User: How can a small helical protein grip a surface that mixes flexible, positively charged side chains with exposed nonpolar patches? The target comes from a Bacteroidota helicase, and the binder has 72 residues.

Target: MQIRVFSVPATGNEEWNEELNRFLRAKRILQVEQQLVQLNGQAFWSFCVHYLETGSSSAGSIRRKKVDYREVLDEAAFRRFSKMREIRKRLAKEEGVPAYAIFTDEQMAALARMPELSKAAMLQVQGIGEKTVEKYGDHFINMKADEKAE

Starting binder: SPLSEEDKAFFLAKYELLAKQDPPNEEEMAELFIDLAEAYGENDGEEDFYDLMEANGGDKNAFLAIIKAYIQ

Here is the predicted structure of the unmutated complex.
Amino acid sequence: MQIRVFSVPATGNEEWNEELNRFLRAKRILQVEQQLVQLNGQAFWSFCVHYLETGSSSAGSIRRKKVDYREVLDEAAFRRFSKMREIRKRLAKEEGVPAYAIFTDEQMAALARMPELSKAAMLQVQGIGEKTVEKYGDHFINMKADEKAE
Amino acid sequence: SPLSEEDKAFFLAKYELLAKQDPPNEEEMAELFIDLAEAYGENDGEEDFYDLMEANGGDKNAFLAIIKAYIQ
Repeated sequence: MQIRVFSVPATGNEEWNEELNRFLRAKRILQVEQQLVQLNGQAFWSFCVHYLETGSSSAGSIRRKKVDYREVLDEAAFRRFSKMREIRKRLAKEEGVPAYAIFTDEQMAALARMPELSKAAMLQVQGIGEKTVEKYGDHFINMKADEKAE
Repeated sequence: SPLSEEDKAFFLAKYELLAKQDPPNEEEMAELFIDLAEAYGENDGEEDFYDLMEANGGDKNAFLAIIKAYIQ
């Protein structure tokens, strides 16, 4: 973690503002603390910026474009996906974990495309392991069984 | 884990700043959680944050301990 301090006159100046903004765009910002400081009749904003040096490959990696699963799944698969998200939400609340700790949206989209759902089929999806399938898999398999009984 | 080593380092640094607060700032917790969820490819990070906070009885320190496990 690195710290950089900027001072910007309270009267304003585009060069000072641009220097600060250029820095904020170039680094991964952890925190910005700001305080108005008055000294010898002058006022300025002091910015204490906590940051990480950014490698070129990491600059946009944490802000992914949202996938619209309605657009990438056929209608029947999207209905299954939506039901799977409800099941995942309930299980995640019961376990006290983030929703993606059960299955990620990408994993559930893969499951929703399958014509038949079984524990063996779930294991074919990248990132889904035996422990997760044994713990949670039946809830999703039973959902498909109920759909079929309609 | 879908996190790069750089993303892990970034999220750990944000976690450490939050963990030093007493109590942790809820808006910064939400920001961390939403960013982490987006790195996992999730669209509903804000809703999931409030759901998980409710599931933990609003215990901010317990929430942060859970999230740390998913940074690594």

Advisor: It has to pair charges and cover those patches without stranding polar groups away from water. At the start, binder helix 1 lies against the target's strands at Arg28, Leu30 and Leu52. Helices 2 to 4 surround the target's Pro98 and Tyr100, and an acidic binder loop faces its Arg85 and Arg88. All structures and effects here come from a prediction model rather than measurement, so real binding may differ.

User: The first step substitutes Glu6Lys/Glu47Asp/Leu52Gln in the binder. What happens?

Advisor: The predicted effect is positive, and this becomes the running best. On helix 3, Gln52 still lies against the target's Gly96 and Val97 but trades Pro98 for Ala92, while binder Asp48 picks up Pro98 and a hydrogen bond to the Ala99 backbone. Binder positions 47 and 51 lose their salt bridges to target Lys89. Lys6 keeps a backbone hydrogen bond to target Arg28 but leaves Ser58. A better seating of helix 3 may outweigh these losses, though no substitution can be credited alone.

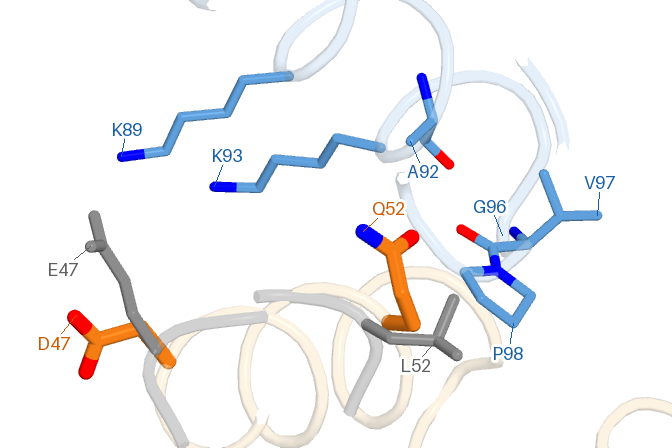
Leu52Gln and Glu47Asp near target Lys89, Ala92 and Pro98, with old side chains gray, new ones orange and target residues blue. These views use one predicted model apiece and draw its polar contacts as dashes; the text goes by what most predictions agree on, which may be fewer bonds.

User: What about Asp7Glu/Gln52Leu/Tyr70Leu?

Advisor: It ranks far lower, with no reliable placement on the target. In the running best, Asp7 pairs with target Arg28, and Tyr70 on helix 4 covers target Pro98, Tyr100 and Ala101. Leucine may be a poor replacement for that broad ring, but the step also lengthens the acid and undoes Gln52.

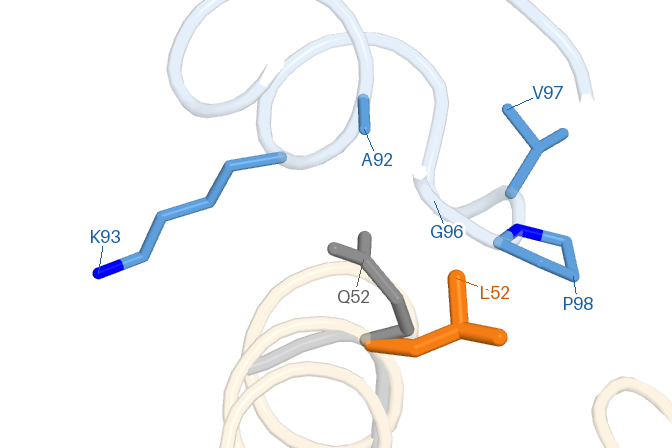
Gln52Leu overlaid on the running best's pose, by target Ala92, Gly96 and Val97.

User: And Tyr40Phe/Asn43Asp/Tyr70Leu?

Advisor: The predicted effect is strongly negative, and the binding arrangement is uncertain. Tyr40 loses its hydroxyl beside target Tyr100, and loop residue Asn43, which touches target Lys66, becomes charged. Tyr70Leu recurs, making it a suspect without isolating it.

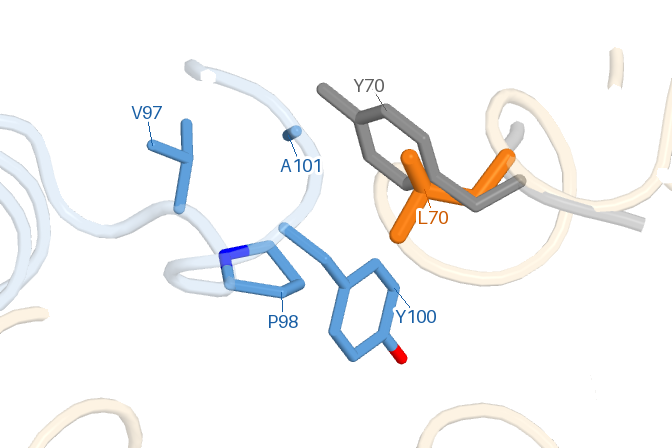
Tyr70Leu beside target Pro98, Tyr100 and Ala101.

User: How does Lys6Glu/Phe10Trp fare?

Advisor: It is predicted to stabilize the complex, and both substitutions enter the running best. On helix 1, Trp10 keeps phenylalanine's contacts with the target's Arg28 and Leu52 but gives up Leu30. Glu6, the starting residue restored, only grazes target Gly55 and Ser56 and lacks the hydrogen bond to Arg28. Binder Leu17 and Glu28 also shed contacts, so the contacts do not explain the gain. The wider ring may cover arginine better, or the acid may suit this basic surface.

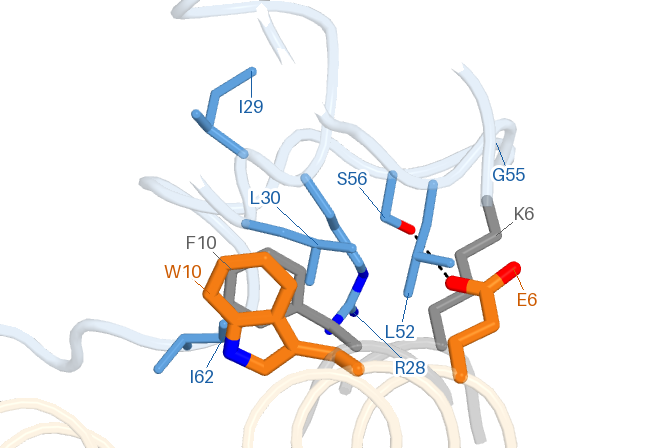
Phe10Trp and Lys6Glu near target Arg28, Leu30, Leu52 and Ser56.

User: What does Trp10Tyr/Glu42Asp do?

Advisor: This pair ranks much lower and finds no dependable binding position. Besides shrinking the ring at 10, it shortens a well-connected loop residue. Glu42 forms a salt bridge with target Arg88, rests against Tyr100 and hydrogen-bonds to the backbone of Asp105, despite that residue's like charge. Either substitution could be responsible.

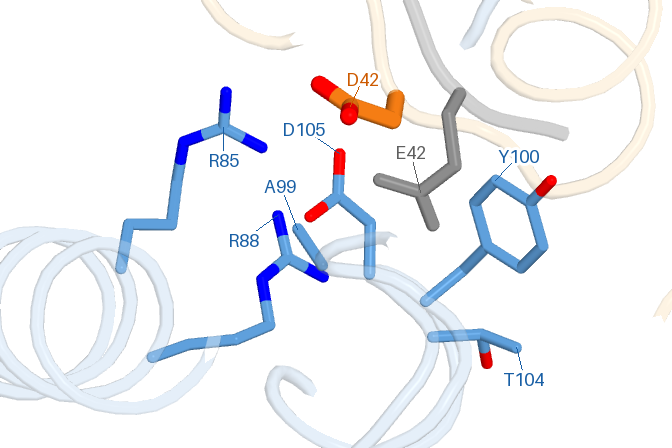
Glu42Asp among target Arg88, Tyr100 and Asp105.

User: Next is Ser4Tyr/Asp7His/Asn56Ser.

Advisor: It is predicted to destabilize the complex greatly, leaving the pose unresolved. Ser4 has no lasting target contact to lose. However, mostly neutral histidine is a poor stand-in for Asp7 opposite target Arg28, and serine may not reach the target's Gly96 backbone as Asn56 does.

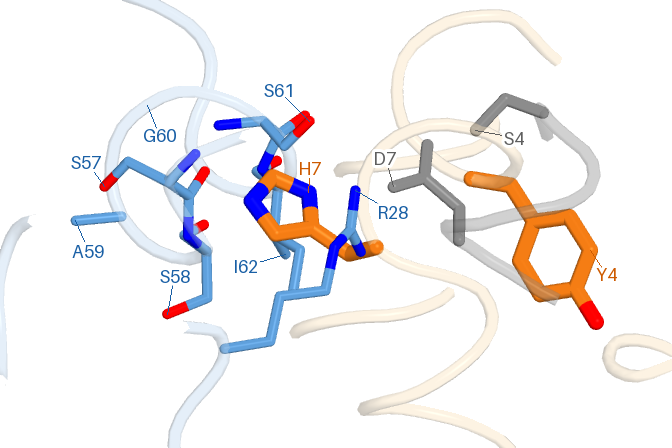
Asp7His and Ser4Tyr overlaid on the running best's pose, near target Arg28, Ser58 and Ser61.

User: What follows from Trp10Phe/Glu42Asp/Phe63Val?

Advisor: A large negative effect is predicted, without a trustworthy pose. The side chains facing target Arg28 and Arg88 both shrink. Phe63 on helix 4 only brushes target Gly96, so any cost of valine might lie in the binder's own packing.

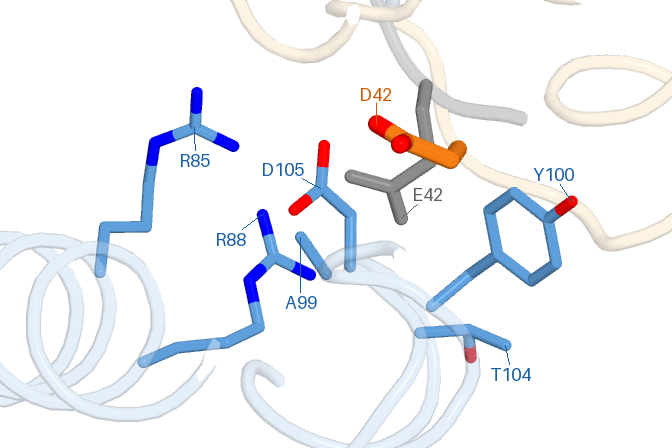
Glu42Asp with target Arg85, Arg88 and Asp105.

User: And Glu6Thr/Asp51Tyr?

Advisor: The variant ranks far lower and cannot be placed with confidence. Both acids make only glancing contact, Glu6 with target Gly55 and Ser56, and Asp51 with target Lys89 and Lys93. Such contacts explain little, although removing negative charge could weaken longer-range attraction.

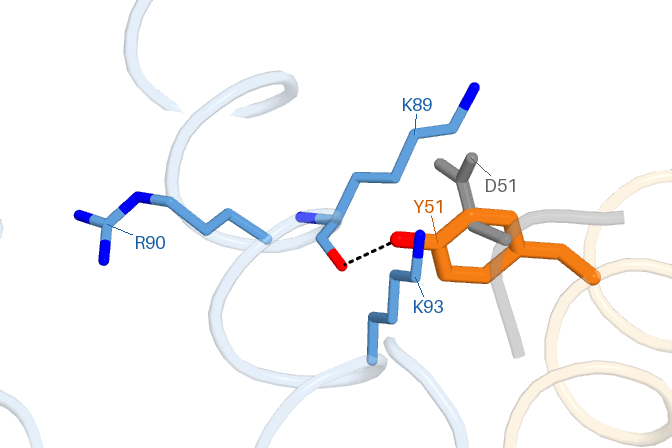
Asp51Tyr near target Lys89, Arg90 and Lys93.

User: What if the step is Ala13Ile/Asn43Trp/Gln52Trp?

Advisor: The complex is predicted to be strongly destabilized, and no clear pose emerges. All three enlarge residues already touching the target: Ala13 at its Leu30, Asn43 at Lys66, and Gln52 at Ala92, Gly96 and Val97. Crowding is plausible but cannot be located.

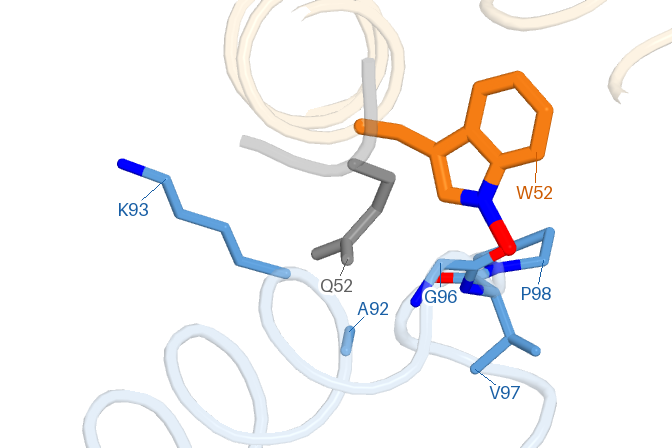
Gln52Trp by target Ala92, Gly96 and Val97.

User: How about Ala13Leu/Phe63Tyr?

Advisor: That ranks far lower. Leu13, though larger than alanine, hardly meets target Leu30, and Tyr63 loses the faint contact with target Gly96. Binder Trp10 leaves target Leu52, Gln52 leaves Ala92, and Asn56 loses its hydrogen bond. New bonds from binder Asp51 to Lys89 and Gln52 to the Val97 backbone apparently do not compensate. The added bulk may shift the binder.

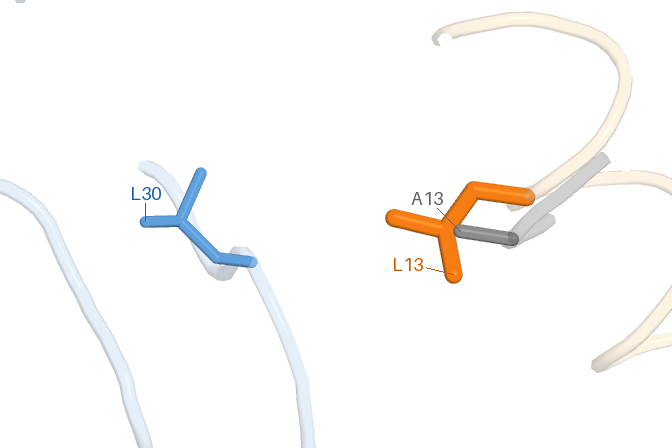
Ala13Leu beside target Leu30.

User: What about just Trp10Phe/Glu42Asp?

Advisor: The predicted effect is strongly negative, with the pose again in doubt. This pair is therefore enough without Phe63Val. Phe10 was present in an earlier running best, which casts suspicion on Asp42 opposite target Arg88, but the two are not separated.

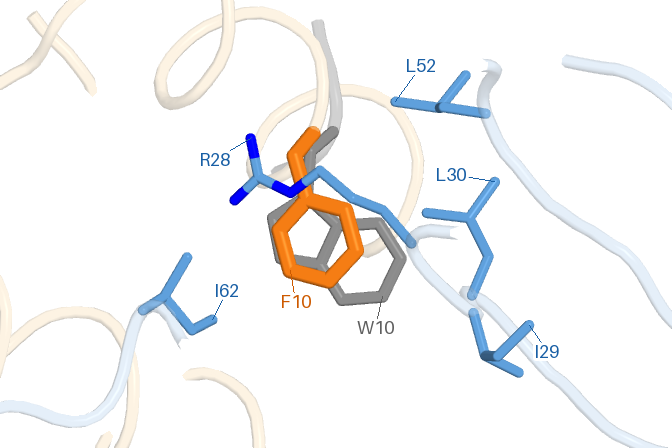
Trp10Phe near target Arg28, Leu30 and Leu52.

User: And Gln52Val/Tyr70Val?

Advisor: Substantial destabilization is predicted. Val70 keeps target Pro98 but loses Tyr100 and Ala101. Val52 touches target Val97 and Pro98 while leaving Ala92 and Gly96, and binder Asp48 stops resting on Ala99. These short, branched side chains seem to cover too little of the patch.

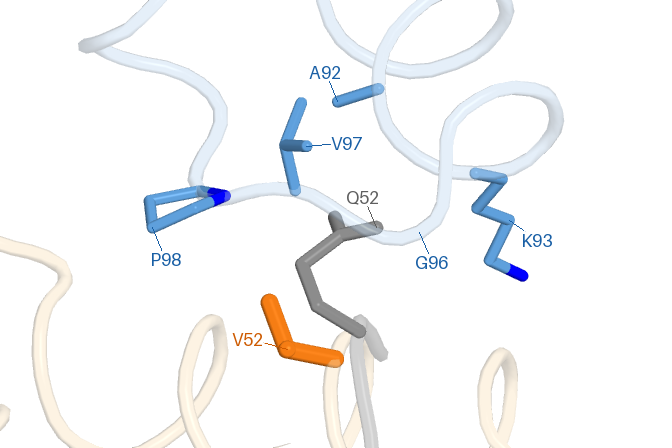
Gln52Val by target Ala92, Val97 and Pro98.

User: How does Ala13Lys/Glu42Tyr compare?

Advisor: It ranks much lower, with no credible pose. Lysine brings length and charge to the spot facing the target's nonpolar Leu30, while tyrosine cannot replace Glu42's salt bridge to target Arg88. Either could be costly.

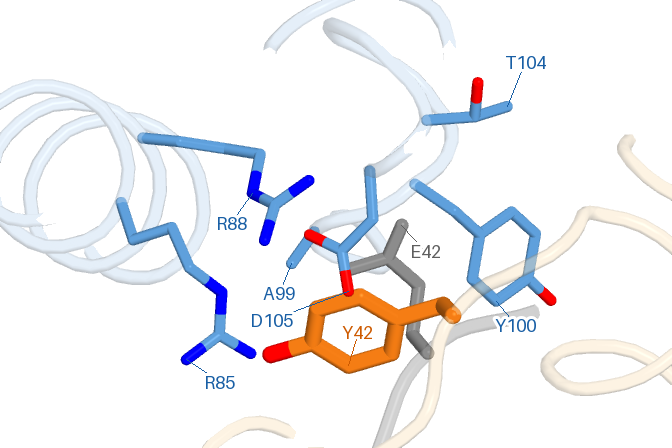
Glu42Tyr among target Arg88, Tyr100 and Asp105.

User: What happens with Gly41Arg/Gln52Thr?

Advisor: The predicted effect is large and negative, and the placement is unreliable. Gly41 barely meets target Asp105. Arginine might pair with that acid, but could also restrict the binder loop and repel nearby target arginines. Threonine has less reach than Gln52 toward target Ala92.

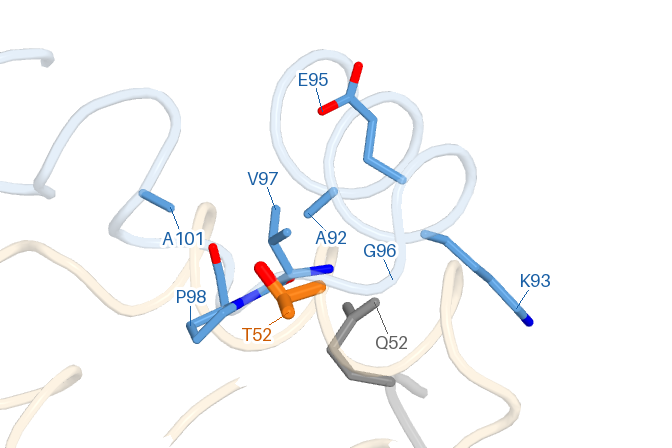
Gln52Thr overlaid on the running best's pose, near target Ala92, Gly96 and Val97.

User: And Ala9Asp/Glu42Ala/Tyr70Gln?

Advisor: These are predicted to destabilize the complex severely, leaving no convincing pose. Ala9 lightly touches the target's Leu52, an unpromising partner for an acid. The other substitutions remove the charge facing target Arg88 and the ring covering Pro98, so several causes are possible.

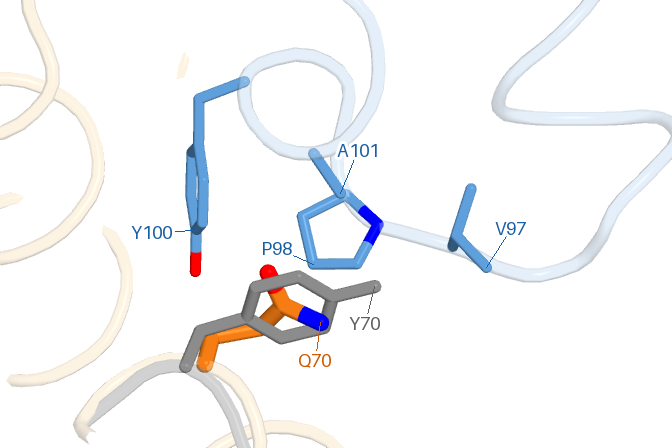
Tyr70Gln beside target Pro98, Tyr100 and Ala101.

User: What does Trp10Phe/Phe33His/Glu42Asp give?

Advisor: It ranks lower, though less drastically than Trp10Phe/Glu42Asp alone. Phe10 meets the target's Arg28, Ile29, Leu30 and Leu52, and His33 on helix 2 keeps Pro98. Asp42 preserves glutamate's contacts, so short reach alone cannot explain the earlier aspartate results. Binder Asn43 and Asp44 gain bonds to target Asp105 and Arg88, respectively, but Gln52 loses Ala92 and Asn56 its hydrogen bond to Gly96. Those helix 3 losses may matter. Why His33 softens the drop is unclear.

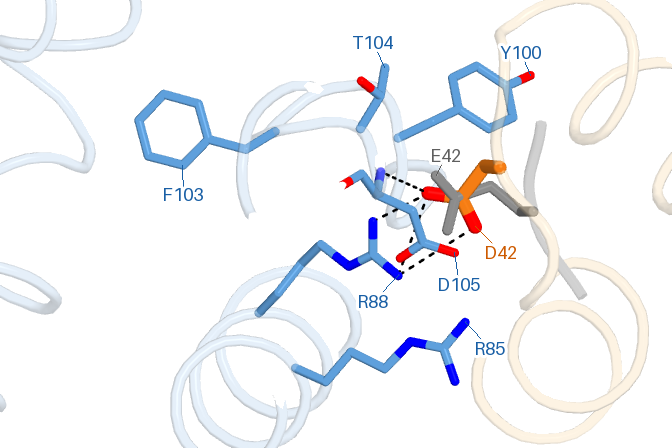
Glu42Asp near target Arg85, Arg88, Tyr100 and Asp105.

User: Which design is best overall?

Advisor: The one from step four, which ranks far higher than the start and has a confidently predicted interface. Its net substitutions are Phe10Trp/Glu47Asp/Leu52Gln.

Final binder: SPLSEEDKAWFLAKYELLAKQDPPNEEEMAELFIDLAEAYGENDGEDDFYDQMEANGGDKNAFLAIIKAYIQ

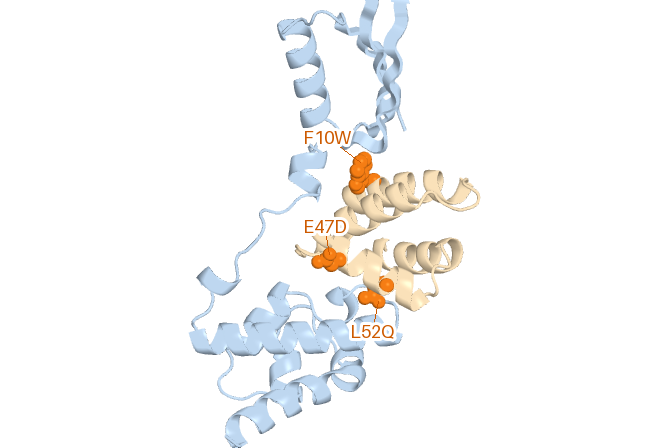
The whole final complex, with the target pale blue, the binder pale orange and side chains that differ from the start as orange spheres.

User: So what does this target want from a binder?

Advisor: The predictions favor snug nonpolar packing bordered by acids, though every step combines substitutions, so individual preferences are inferred. On the target's strands, they favor binder Trp10 against Arg28 and Leu52, a small Ala13 against Leu30, and Asp7 paired with Arg28. Around the target's Pro98 and Tyr100, the best design places the rings of Phe33, Tyr40 and Tyr70.

On binder helix 3, Gln52 spans target Ala92, Gly96 and Val97, while Asp48 and Asn56 hydrogen-bond to the target backbone. Binder Glu38, Glu42, Asp44 and Glu54 pair with target Arg63, Arg88, Arg85 and Lys93, respectively.

The predictions argue against combinations that enlarge Ala13, shrink Tyr70, replace Glu42 or Gln52, or strip acids from the rim. They also warn against choosing by contacts alone, since a variant can gain salt bridges and still rank lower.